User: The target is the CRISPR-associated endonuclease Cas2 from Vibrio alfacsensis, and the binder is a nanobody.
Target sequence: MLVLACFDIEDDKTRRQVGHLLGGYGDRVQRSVFEVLFKNPQECKKVFDDLMNIIDDGDDLRFYPLCKRCADKAVGSIENPGDLNRPLVI
Starting nanobody: QVQLQESGGGLVQAGGSLRLSCAASGSDFIFKRMGWYRQAPGKLRELVAAITGNGKTEYADSVKGRFTISRDNAKNTVYLQMNSLKAEDTAVYYCNAIRKYGSTYYEYWGQGTQVTVSS

Predicted complex (target, then binder):
Amino acid sequence: MLVLACFDIEDDKTRRQVGHLLGGYGDRVQRSVFEVLFKNPQECKKVFDDLMNIIDDGDDLRFYPLCKRCADKAVGSIENPGDLNRPLVI
Amino acid sequence: QVQLQESGGGLVQAGGSLRLSCAASGSDFIFKRMGWYRQAPGKLRELVAAITGNGKTEYADSVKGRFTISRDNAKNTVYLQMNSLKAEDTAVYYCNAIRKYGSTYYEYWGQGTQVTVSS
């Protein structure tokens, strides 16, 4: 399950902690944007709920699930902005 | 179900040190806030120290500079290092944890551990 994880977090320590946690599931593709791969929707929800317990009120966290068809059509100015060579887990 | 188990309490001489631990079991999630409250005989329960999921700390004025709170999110455990203990620190110390789940907050309490500081 591919997800685009985006955040806007005021506190530097909190922002680094969120980035570190998301880095266990995927790659940073922009400063506050990760492309992450979850095994299933339950893992996605657990990670989101954990991040909601890390961030402060007023911080913004968003997960955008990407279907395979939509992800295959993605374009960008930078080739391979992250490491997408991880094995697909089914 | 979530359970909080305190440990590390006991009898100590004034000027001594203790380290309290509180482990959460029955959960695999991160708490928004974990902390310690204490209640002495004849007194109201008061905040001692708290730490958030992002590491922000709060201390009662009476313990600042003597007590240090820390947490290990991977172990779901909160610690209280208590140095330079005084007779007035004698109390039952309760572990507290708060989880946000959606828009709802859940609060959990331990059973308490006795700390006694002898002069």
Where on the target does the nanobody sit, and what holds it there?

Expert: The site joins helix residues T14, Q17, L21, K45, K46, D49, D50, M52, N53 and I54 to loop residues D11, I55, D56 and D57. It is rich in acids, with a few lysines and an exposed isoleucine, I54. Poses and binding changes alike come from a computational model that scores predicted interfaces; nothing here is measured. Nanobody residues are numbered straight along the chain.

In CDR1, the nanobody's I30 packs on the target's D50 and I54 and makes backbone hydrogen bonds to D50 and N53, while K32 packs on N53 and reaches the backbone of I55. In CDR2, G53 makes a backbone hydrogen bond to Q17, N54 hydrogen-bonds to T14 and D56, and K56 forms a salt bridge with D56. In CDR3, the backbone of K100 bonds to N53, and Y101 packs on K45 and D49.

User: Start with G55→D. What does that CDR2 glycine do before the edit?

Expert: G55 makes no steady contact with the target. The variant is predicted to bind more tightly than the starting design, so it becomes the reference. D55 itself only grazes the target's K13 and Q17, and the nanobody's Y101 picks up a hydrogen bond to the target's K45. A likely reason is that a negative charge suits the neighborhood of K13, though the contact is light.

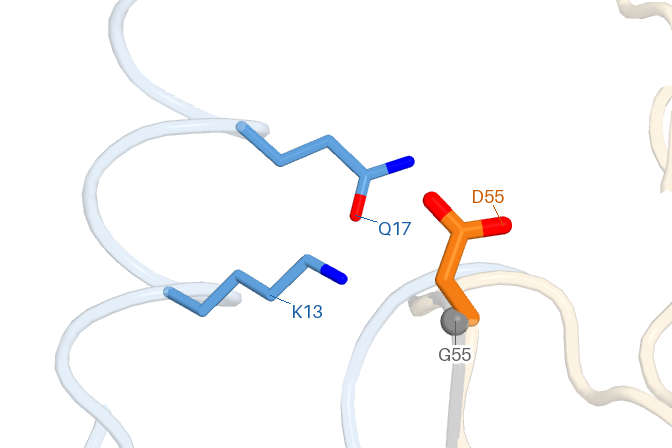
G55→D in close-up, with the old side chain in gray, the new one in orange and the target's K13 and Q17 in blue. Here and below, any dashes link polar atoms that lie close in one sampled model; the text goes by what most predictions agree on, which may be fewer bonds.

User: Next, F31→Y in CDR1, which adds a hydroxyl to an aromatic ring.

Expert: F31 sits at the edge of the interface, lightly touching the target's N53. With tyrosine there, predicted binding is improved, and this variant is the new reference. The contacts don't explain why: Y31 touches N53 just as lightly, and the hydrogen bond between Y101 and the target's K45 is lost. Perhaps the more polar ring is better suited to polar surroundings, but that is a guess.

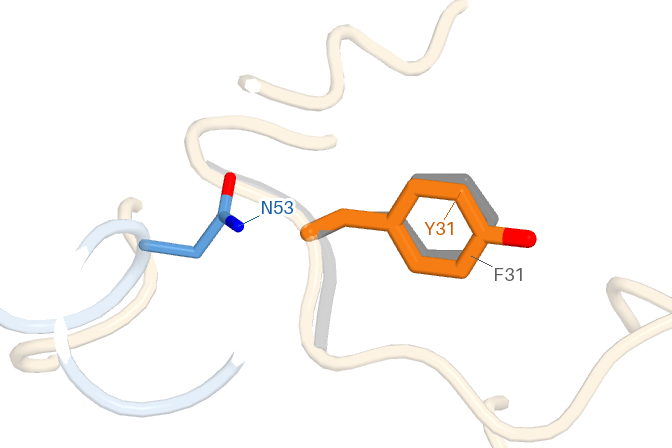
F31→Y in close-up, beside the target's N53.

User: Now a double edit, G53→R/Y105→R. What do those two positions contribute?

Expert: G53 gives its backbone hydrogen bond to the target's Q17, and Y105, in CDR3, brushes D57. The modelled interface deteriorates badly, and the reference stays as it was. The model finds no placement it trusts for either arginine. Positive charge near D57 sounds reasonable on paper, so the bulk added at 53 may be the problem, but this pair can't say which edit does the harm.

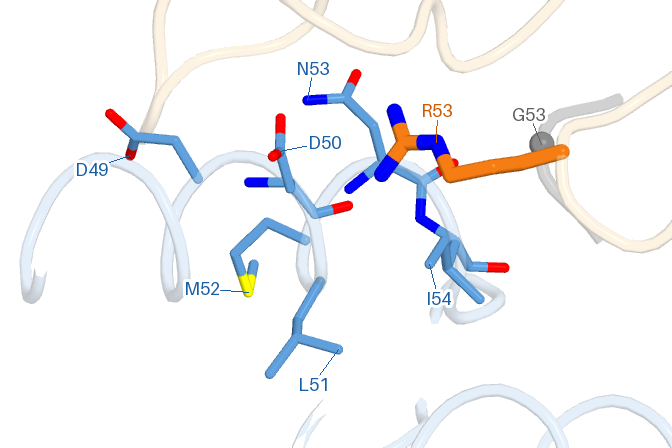
G53→R, laid onto the earlier design's pose, near the target's D49, D50, L51, M52, N53 and I54.

User: Then take position 53 alone: G53→Q, a polar side chain without a charge.

Expert: The glycine being replaced has the same backbone bond to Q17. This variant is predicted to bind far more weakly than the reference, which is kept. Again no reliable pose emerges, so there are no new contacts to read. With only one edit made, the loss belongs to position 53, and the likeliest reason is that a side chain of this size doesn't fit where glycine does.

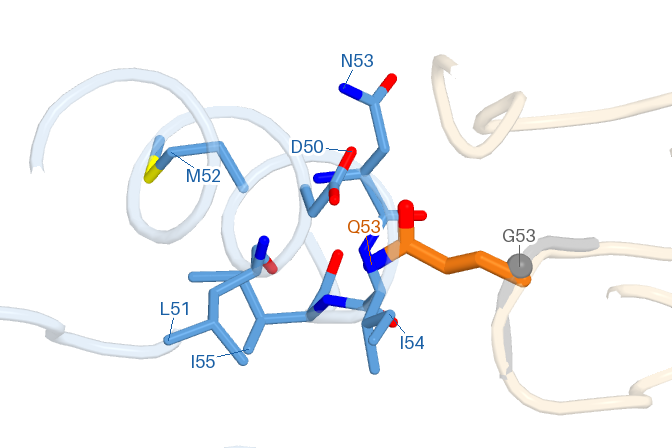
G53→Q, laid onto the earlier design's pose, with the target's D50, L51, M52, N53, I54 and I55.

User: What about K56→L/K100→R, one edit in CDR2 and one in CDR3?

Expert: K56 holds the salt bridge with the target's D56, and K100 offers its backbone to N53. Together the edits are predicted to destabilize the complex strongly, so the reference is unchanged. R100 keeps the backbone bond and adds packing on the target's M52, whereas L56 has no steady contact. Losing a positive charge opposite D56 is the probable cost, although the two edits aren't separated.

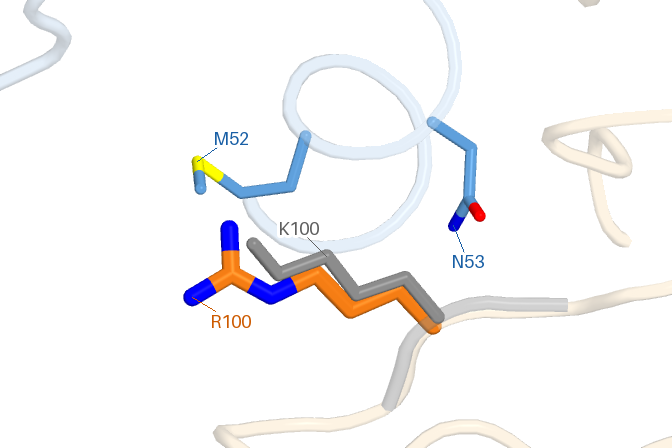
K100→R in close-up, with the target's M52 and N53.

User: Consider K32→H, which shortens a long basic side chain in CDR1.

Expert: In the reference, the K32 side chain hydrogen-bonds to the backbone of the target's M52 and I55 and packs on N53, and its own backbone also bonds to N53. Predicted binding is sharply reduced with histidine, and the reference carries on without it. No trustworthy pose is found. Histidine is shorter and usually less charged than lysine, so it probably can't replace that reach into an acidic surface.

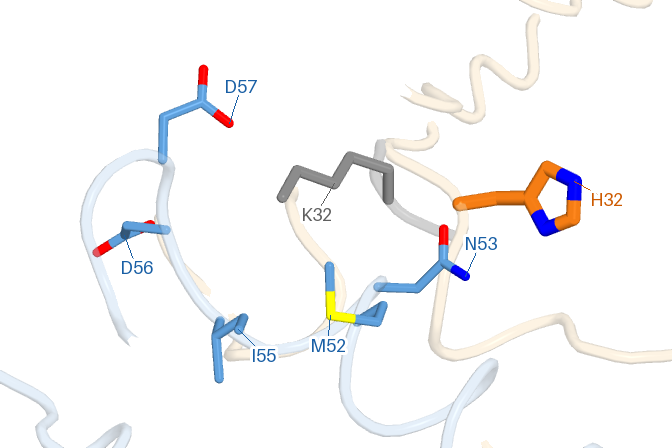
K32→H, laid onto the earlier design's pose, with the target's M52, N53, I55, D56 and D57.

User: Back to position 53 with a smaller polar residue, G53→N.

Expert: Here too the edit replaces the glycine whose backbone bonds to Q17. The variant is predicted to bind more weakly, and the reference holds. N53 packs on the target's I54, but the bond to Q17 is gone, as are I30's backbone bond to D50 and N54's packing on I54. D55 gains a salt bridge with the target's K13, and K56 now packs on D56. Even a modest side chain seems to disturb the neighboring contacts, and the gains don't make up for it.

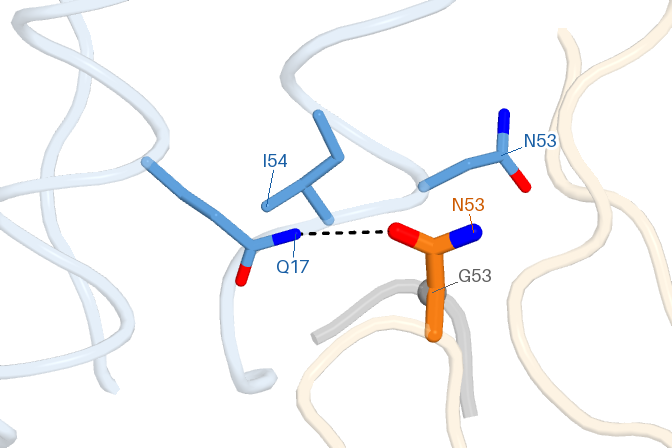
G53→N in close-up, with the target's Q17, N53 and I54.

User: Two CDR1 edits now: D28→Y/I30→D.

Expert: D28 lies lightly against the target's K46. I30 is more involved, packing on D50, N53 and I54 and making a backbone bond to D50. The modelled interface deteriorates severely, leaving the reference in place. Neither new residue has a dependable position. An aspartate at 30 would swap a greasy side chain for a negative charge close to the target's D50, which is a plausible cause, but the pair doesn't isolate it.

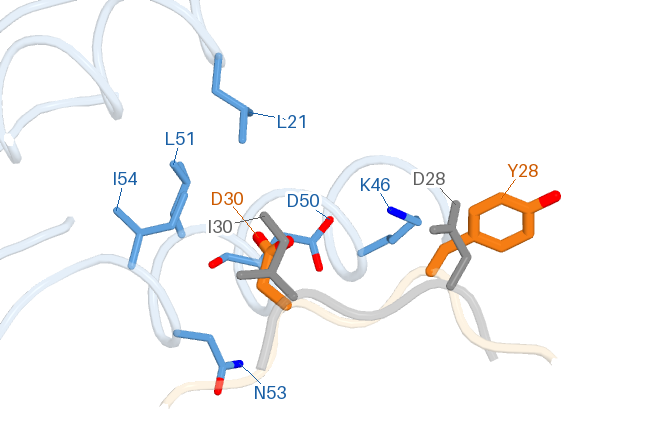
I30→D/D28→Y, laid onto the earlier design's pose, with the target's L21, K46, D50, L51, N53 and I54.

User: Would a hydrophobic side chain at 53 behave differently? The edit is G53→L.

Expert: It could meet the target's I54 while the backbone still bonds to Q17. Yet the variant is predicted to bind much more weakly than the reference, which remains. L53 does both of those things and also packs on the target's N53. New contacts appear elsewhere too: K56 packs on D11, K100 forms a salt bridge with D57, and Y105 hydrogen-bonds to D57. Against that, I30 loses its backbone bond to D50 and its packing on I54, and K32 loses its backbone bond to N53. The added bulk probably shifts CDR1 away from its better contacts.

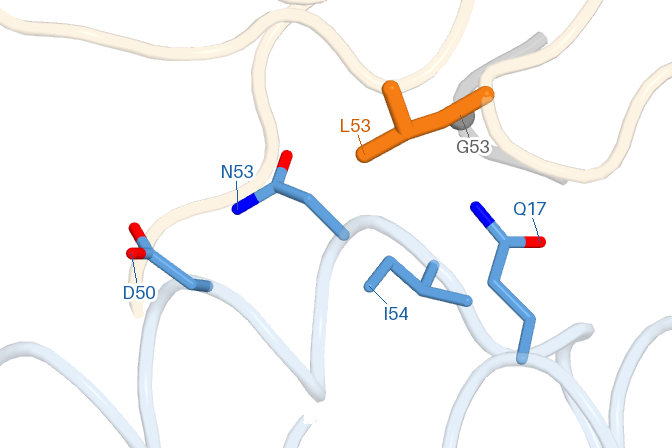
G53→L in close-up, with the target's Q17, D50, N53 and I54.

User: And the largest aromatic at the same place, G53→W?

Expert: The starting point is once more glycine and its backbone bond to Q17. Tryptophan is predicted to destabilize the complex by a wide margin, so the reference doesn't change. The model gives no pose worth reading for contacts. Size is again the simplest explanation, since tryptophan is the bulkiest side chain available.

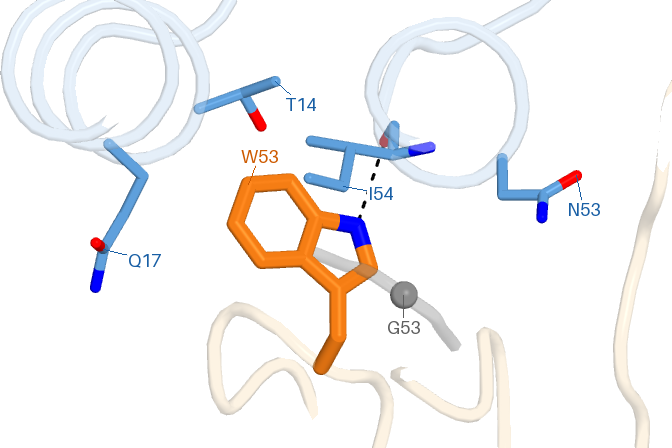
G53→W in close-up, with the target's T14, Q17, N53 and I54.

User: Suppose G53→N is paired with a stronger partner for the acids: G53→N/K56→R.

Expert: G53 has its bond to Q17, and K56 its salt bridge with D56. Predicted binding is reduced, and the reference stays. R56 forms salt bridges with both D11 and D56 of the target and packs on D56, while D55 pairs with K13. N53 packs on I54, but the backbone bonds from 53 to Q17 and from I30 to D50 are missing. Extra charge pairing evidently doesn't offset the change at 53, which also lowers predicted binding by itself.

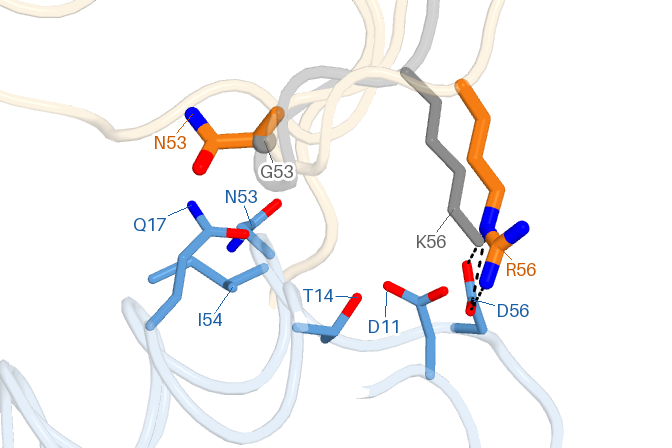
G53→N/K56→R in close-up, with the target's D11, T14, Q17, N53, I54 and D56.

User: Next is R99→M in CDR3, trading a charge for a flexible hydrophobic chain.

Expert: R99 has only light contact with the target's D49 and N53. The variant is predicted to bind more weakly, and the reference is retained. M99 still skims N53 but no longer reaches D49. Nearby, F29 comes to pack on D49 and I30 gains a backbone bond to N53, without rescuing the prediction. The likely loss is a positive charge beside acidic D49.

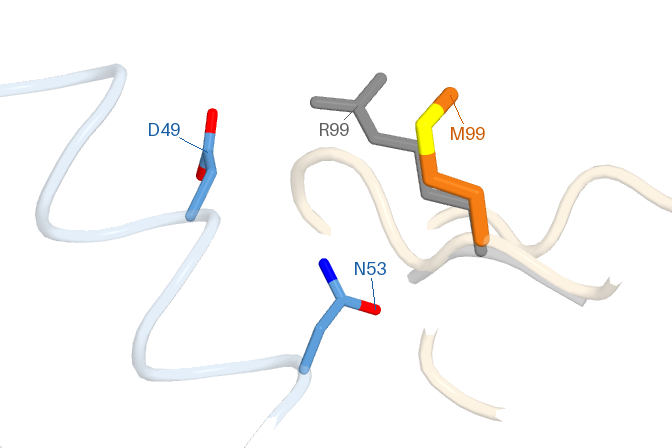
R99→M in close-up, with the target's D49 and N53.

User: Now D28→Y on its own.

Expert: D28 rests lightly near the target's K46. With the tyrosine, the modelled interface deteriorates, though less drastically than when I30→D came along, and the reference is kept. Y28 makes a backbone hydrogen bond to K46, so a contact is gained on paper. What goes missing is a negative charge near a lysine, which may matter more.

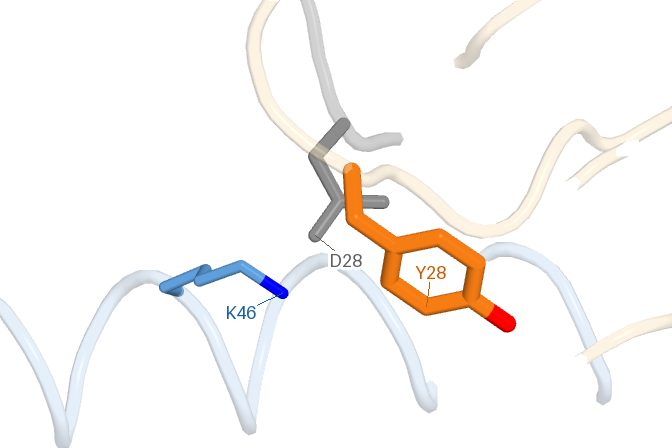
D28→Y in close-up, with the target's K46.

User: Another pair, K56→R/Y101→S, changes a basic residue in CDR2 and an aromatic one in CDR3.

Expert: K56 is in its salt bridge with D56, and Y101 packs on the target's K45 and D49. The combination is predicted to stabilize the complex, and it becomes the new reference. R56 keeps the salt bridge, while S101 exchanges packing for hydrogen bonds to K45 and D49. A small polar residue plausibly suits that charged pair, but the two edits arrive together, so neither can claim the gain.

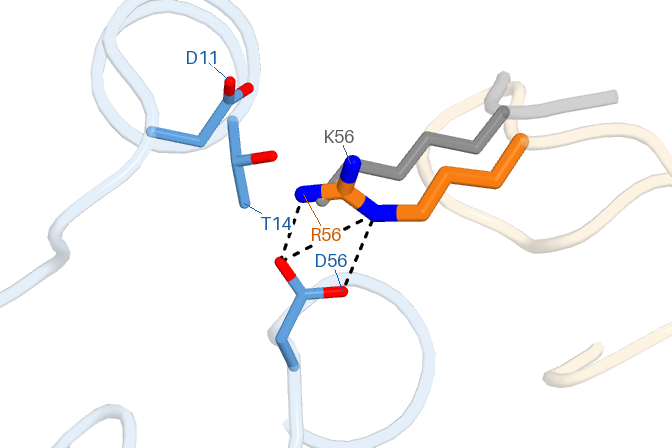
K56→R in close-up, with the target's D11, T14 and D56.

User: With R56 and S101 in the reference, try G53→D/N54→T.

Expert: G53 has its backbone bond to Q17. N54 is busier: its side chain hydrogen-bonds to the target's T14 and D56 and to the backbone of I54, and it packs on T14 and I54. Predicted binding is greatly reduced, so the reference stands. No credible pose comes out for either new residue. A side chain at 53 and the loss of asparagine's amide at 54 could each hurt, and the pair leaves their shares unknown.

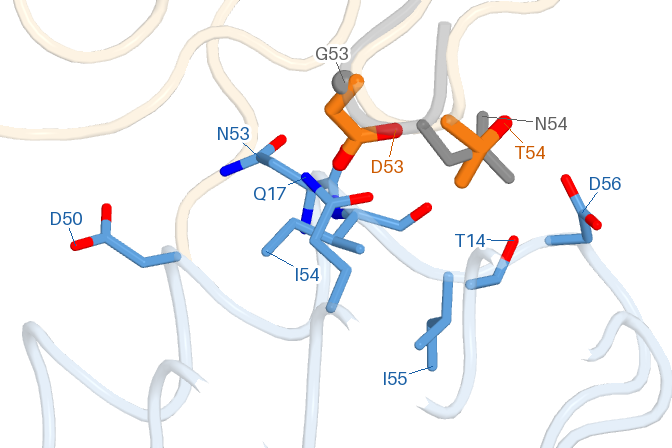
N54→T/G53→D, laid onto the earlier design's pose, with the target's T14, Q17, D50, N53, I54, I55 and D56.

User: And G53→R/N54→S, at the same two positions?

Expert: The original contacts are those just described. This variant is also predicted to bind far more weakly than the reference, which remains. R53 does find a side-chain hydrogen bond to Q17 and packs on I54, but S54 merely skims D11, K13, T14, Q17 and D56, and I30's backbone bond to D50 disappears. Serine is probably too short to do asparagine's work, though R53 may share the blame.

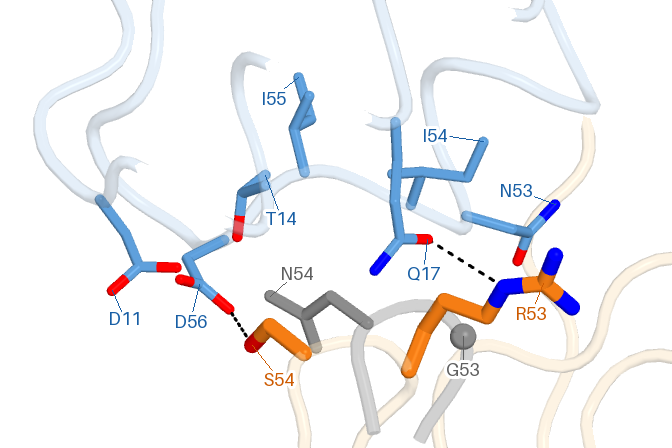
N54→S/G53→R in close-up, with the target's D11, T14, Q17, N53, I54, I55 and D56.

User: What if the arginine at 53 comes with an aromatic in CDR3: G53→R/R99→W?

Expert: G53 bonds to Q17 through its backbone, and R99 lightly touches D49 and N53. The modelled interface worsens dramatically, and the reference is untouched. Neither R53 nor W99 has a pose the model stands behind. Added bulk at 53 and a lost charge at 99 are both reasonable suspects, and this variant can't choose between them.

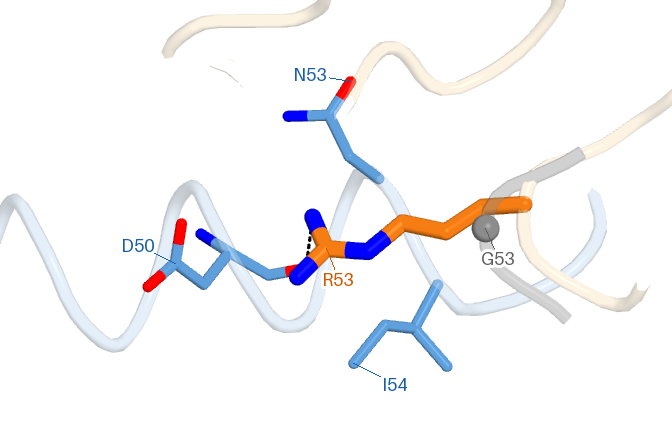
G53→R in close-up, with the target's D50, N53 and I54.

User: Position 101 again, this time S101→F.

Expert: S101 hydrogen-bonds to the target's K45 and D49. Replacing it is predicted to weaken binding heavily, so serine stays in the reference. F101 packs on D49 but has no hydrogen bond to either residue. A nonpolar ring is probably a poor match for a lysine and an aspartate.

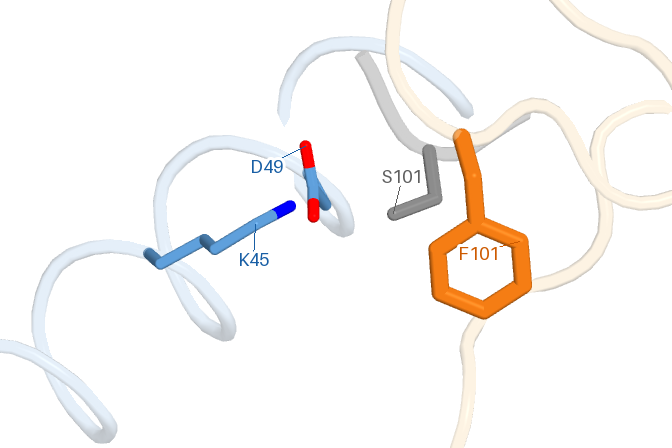
S101→F in close-up, with the target's K45 and D49.

User: And N54→F, with nothing else changed?

Expert: N54 carries the hydrogen bonds to T14, D56 and the backbone of I54, plus packing on T14 and I54. Phenylalanine is predicted to destabilize the complex severely, and the reference is kept. The model can't place it with confidence. A large ring that can't hydrogen-bond has no way to replace the polar contacts of asparagine.

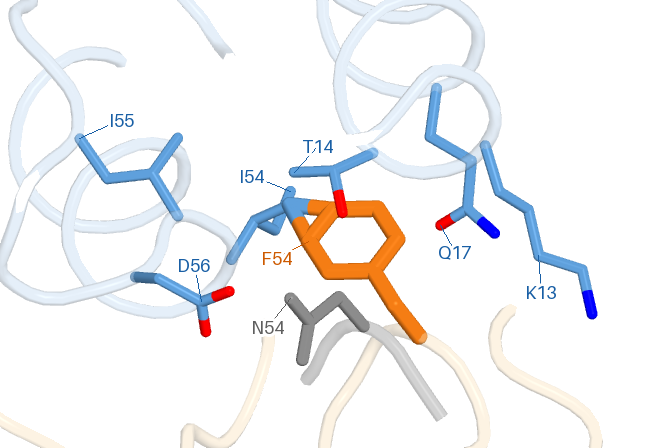
N54→F in close-up, with the target's K13, T14, Q17, I54, I55 and D56.

User: Which design is best overall, then?

Expert: It is the reference carrying G55→D, F31→Y, K56→R and Y101→S, predicted to bind far more tightly than the starting nanobody. The model is moderately confident in its interface, and whether it binds in reality is unknown.
Final nanobody: QVQLQESGGGLVQAGGSLRLSCAASGSDFIYKRMGWYRQAPGKLRELVAAITGNDRTEYADSVKGRFTISRDNAKNTVYLQMNSLKAEDTAVYYCNAIRKSGSTYYEYWGQGTQVTVSS

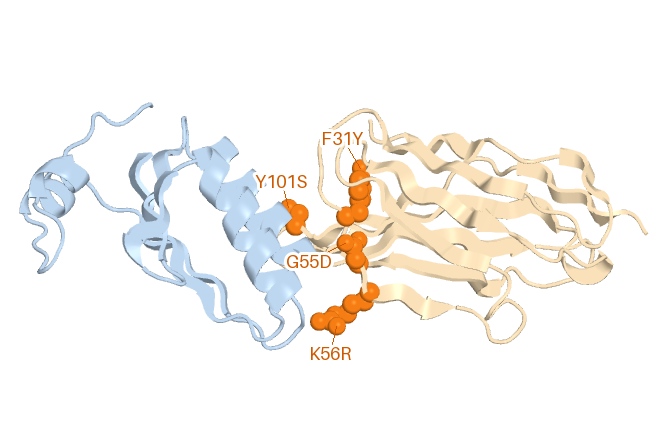
The whole final complex, with the target in pale blue, the nanobody in pale orange and the side chains that differ from the start as orange spheres.

User: What does this target want from a binder?

Expert: The predictions favor a polar, charge-matched surface around one tight spot. That spot is position 53, where glycine's backbone meets the target's Q17. Every variant with a side chain there is predicted to do worse, whether small, polar, charged, greasy or aromatic, although arginine and aspartate were tried only alongside other edits.

Next to it, the predictions favor asparagine at 54, which hydrogen-bonds to T14, D56 and the backbone of I54. Phenylalanine fails there by itself; threonine and serine fail only in company with edits at 53, so the case against them is weaker.

Basic side chains suit the acidic parts of the site. Lysine at 32 reaches the backbone of M52 and I55, and histidine is a poor substitute. At 56, arginine or lysine can pair with D56, while leucine appears only in a poor double edit. At 99, arginine is favored over methionine near D49. Negative charge belongs by the target's lysines instead: aspartate at 28 near K46, and perhaps at 55 near K13.

At 101, a small polar serine between K45 and D49 is strongly favored over phenylalanine; its advantage over tyrosine is less certain, because that edit came with K56→R. Isoleucine at 30 packs on D50 and I54, and the one variant that replaces it, with D28→Y, does badly. Tyrosine at 31 is favored over phenylalanine for reasons the contacts don't show.

So the predictions advise against filling the space at 53, putting large nonpolar rings where hydrogen bonds are made, and giving up charges that face their opposites. They also warn against counting contacts: several variants gain new ones and are still predicted to bind more weakly.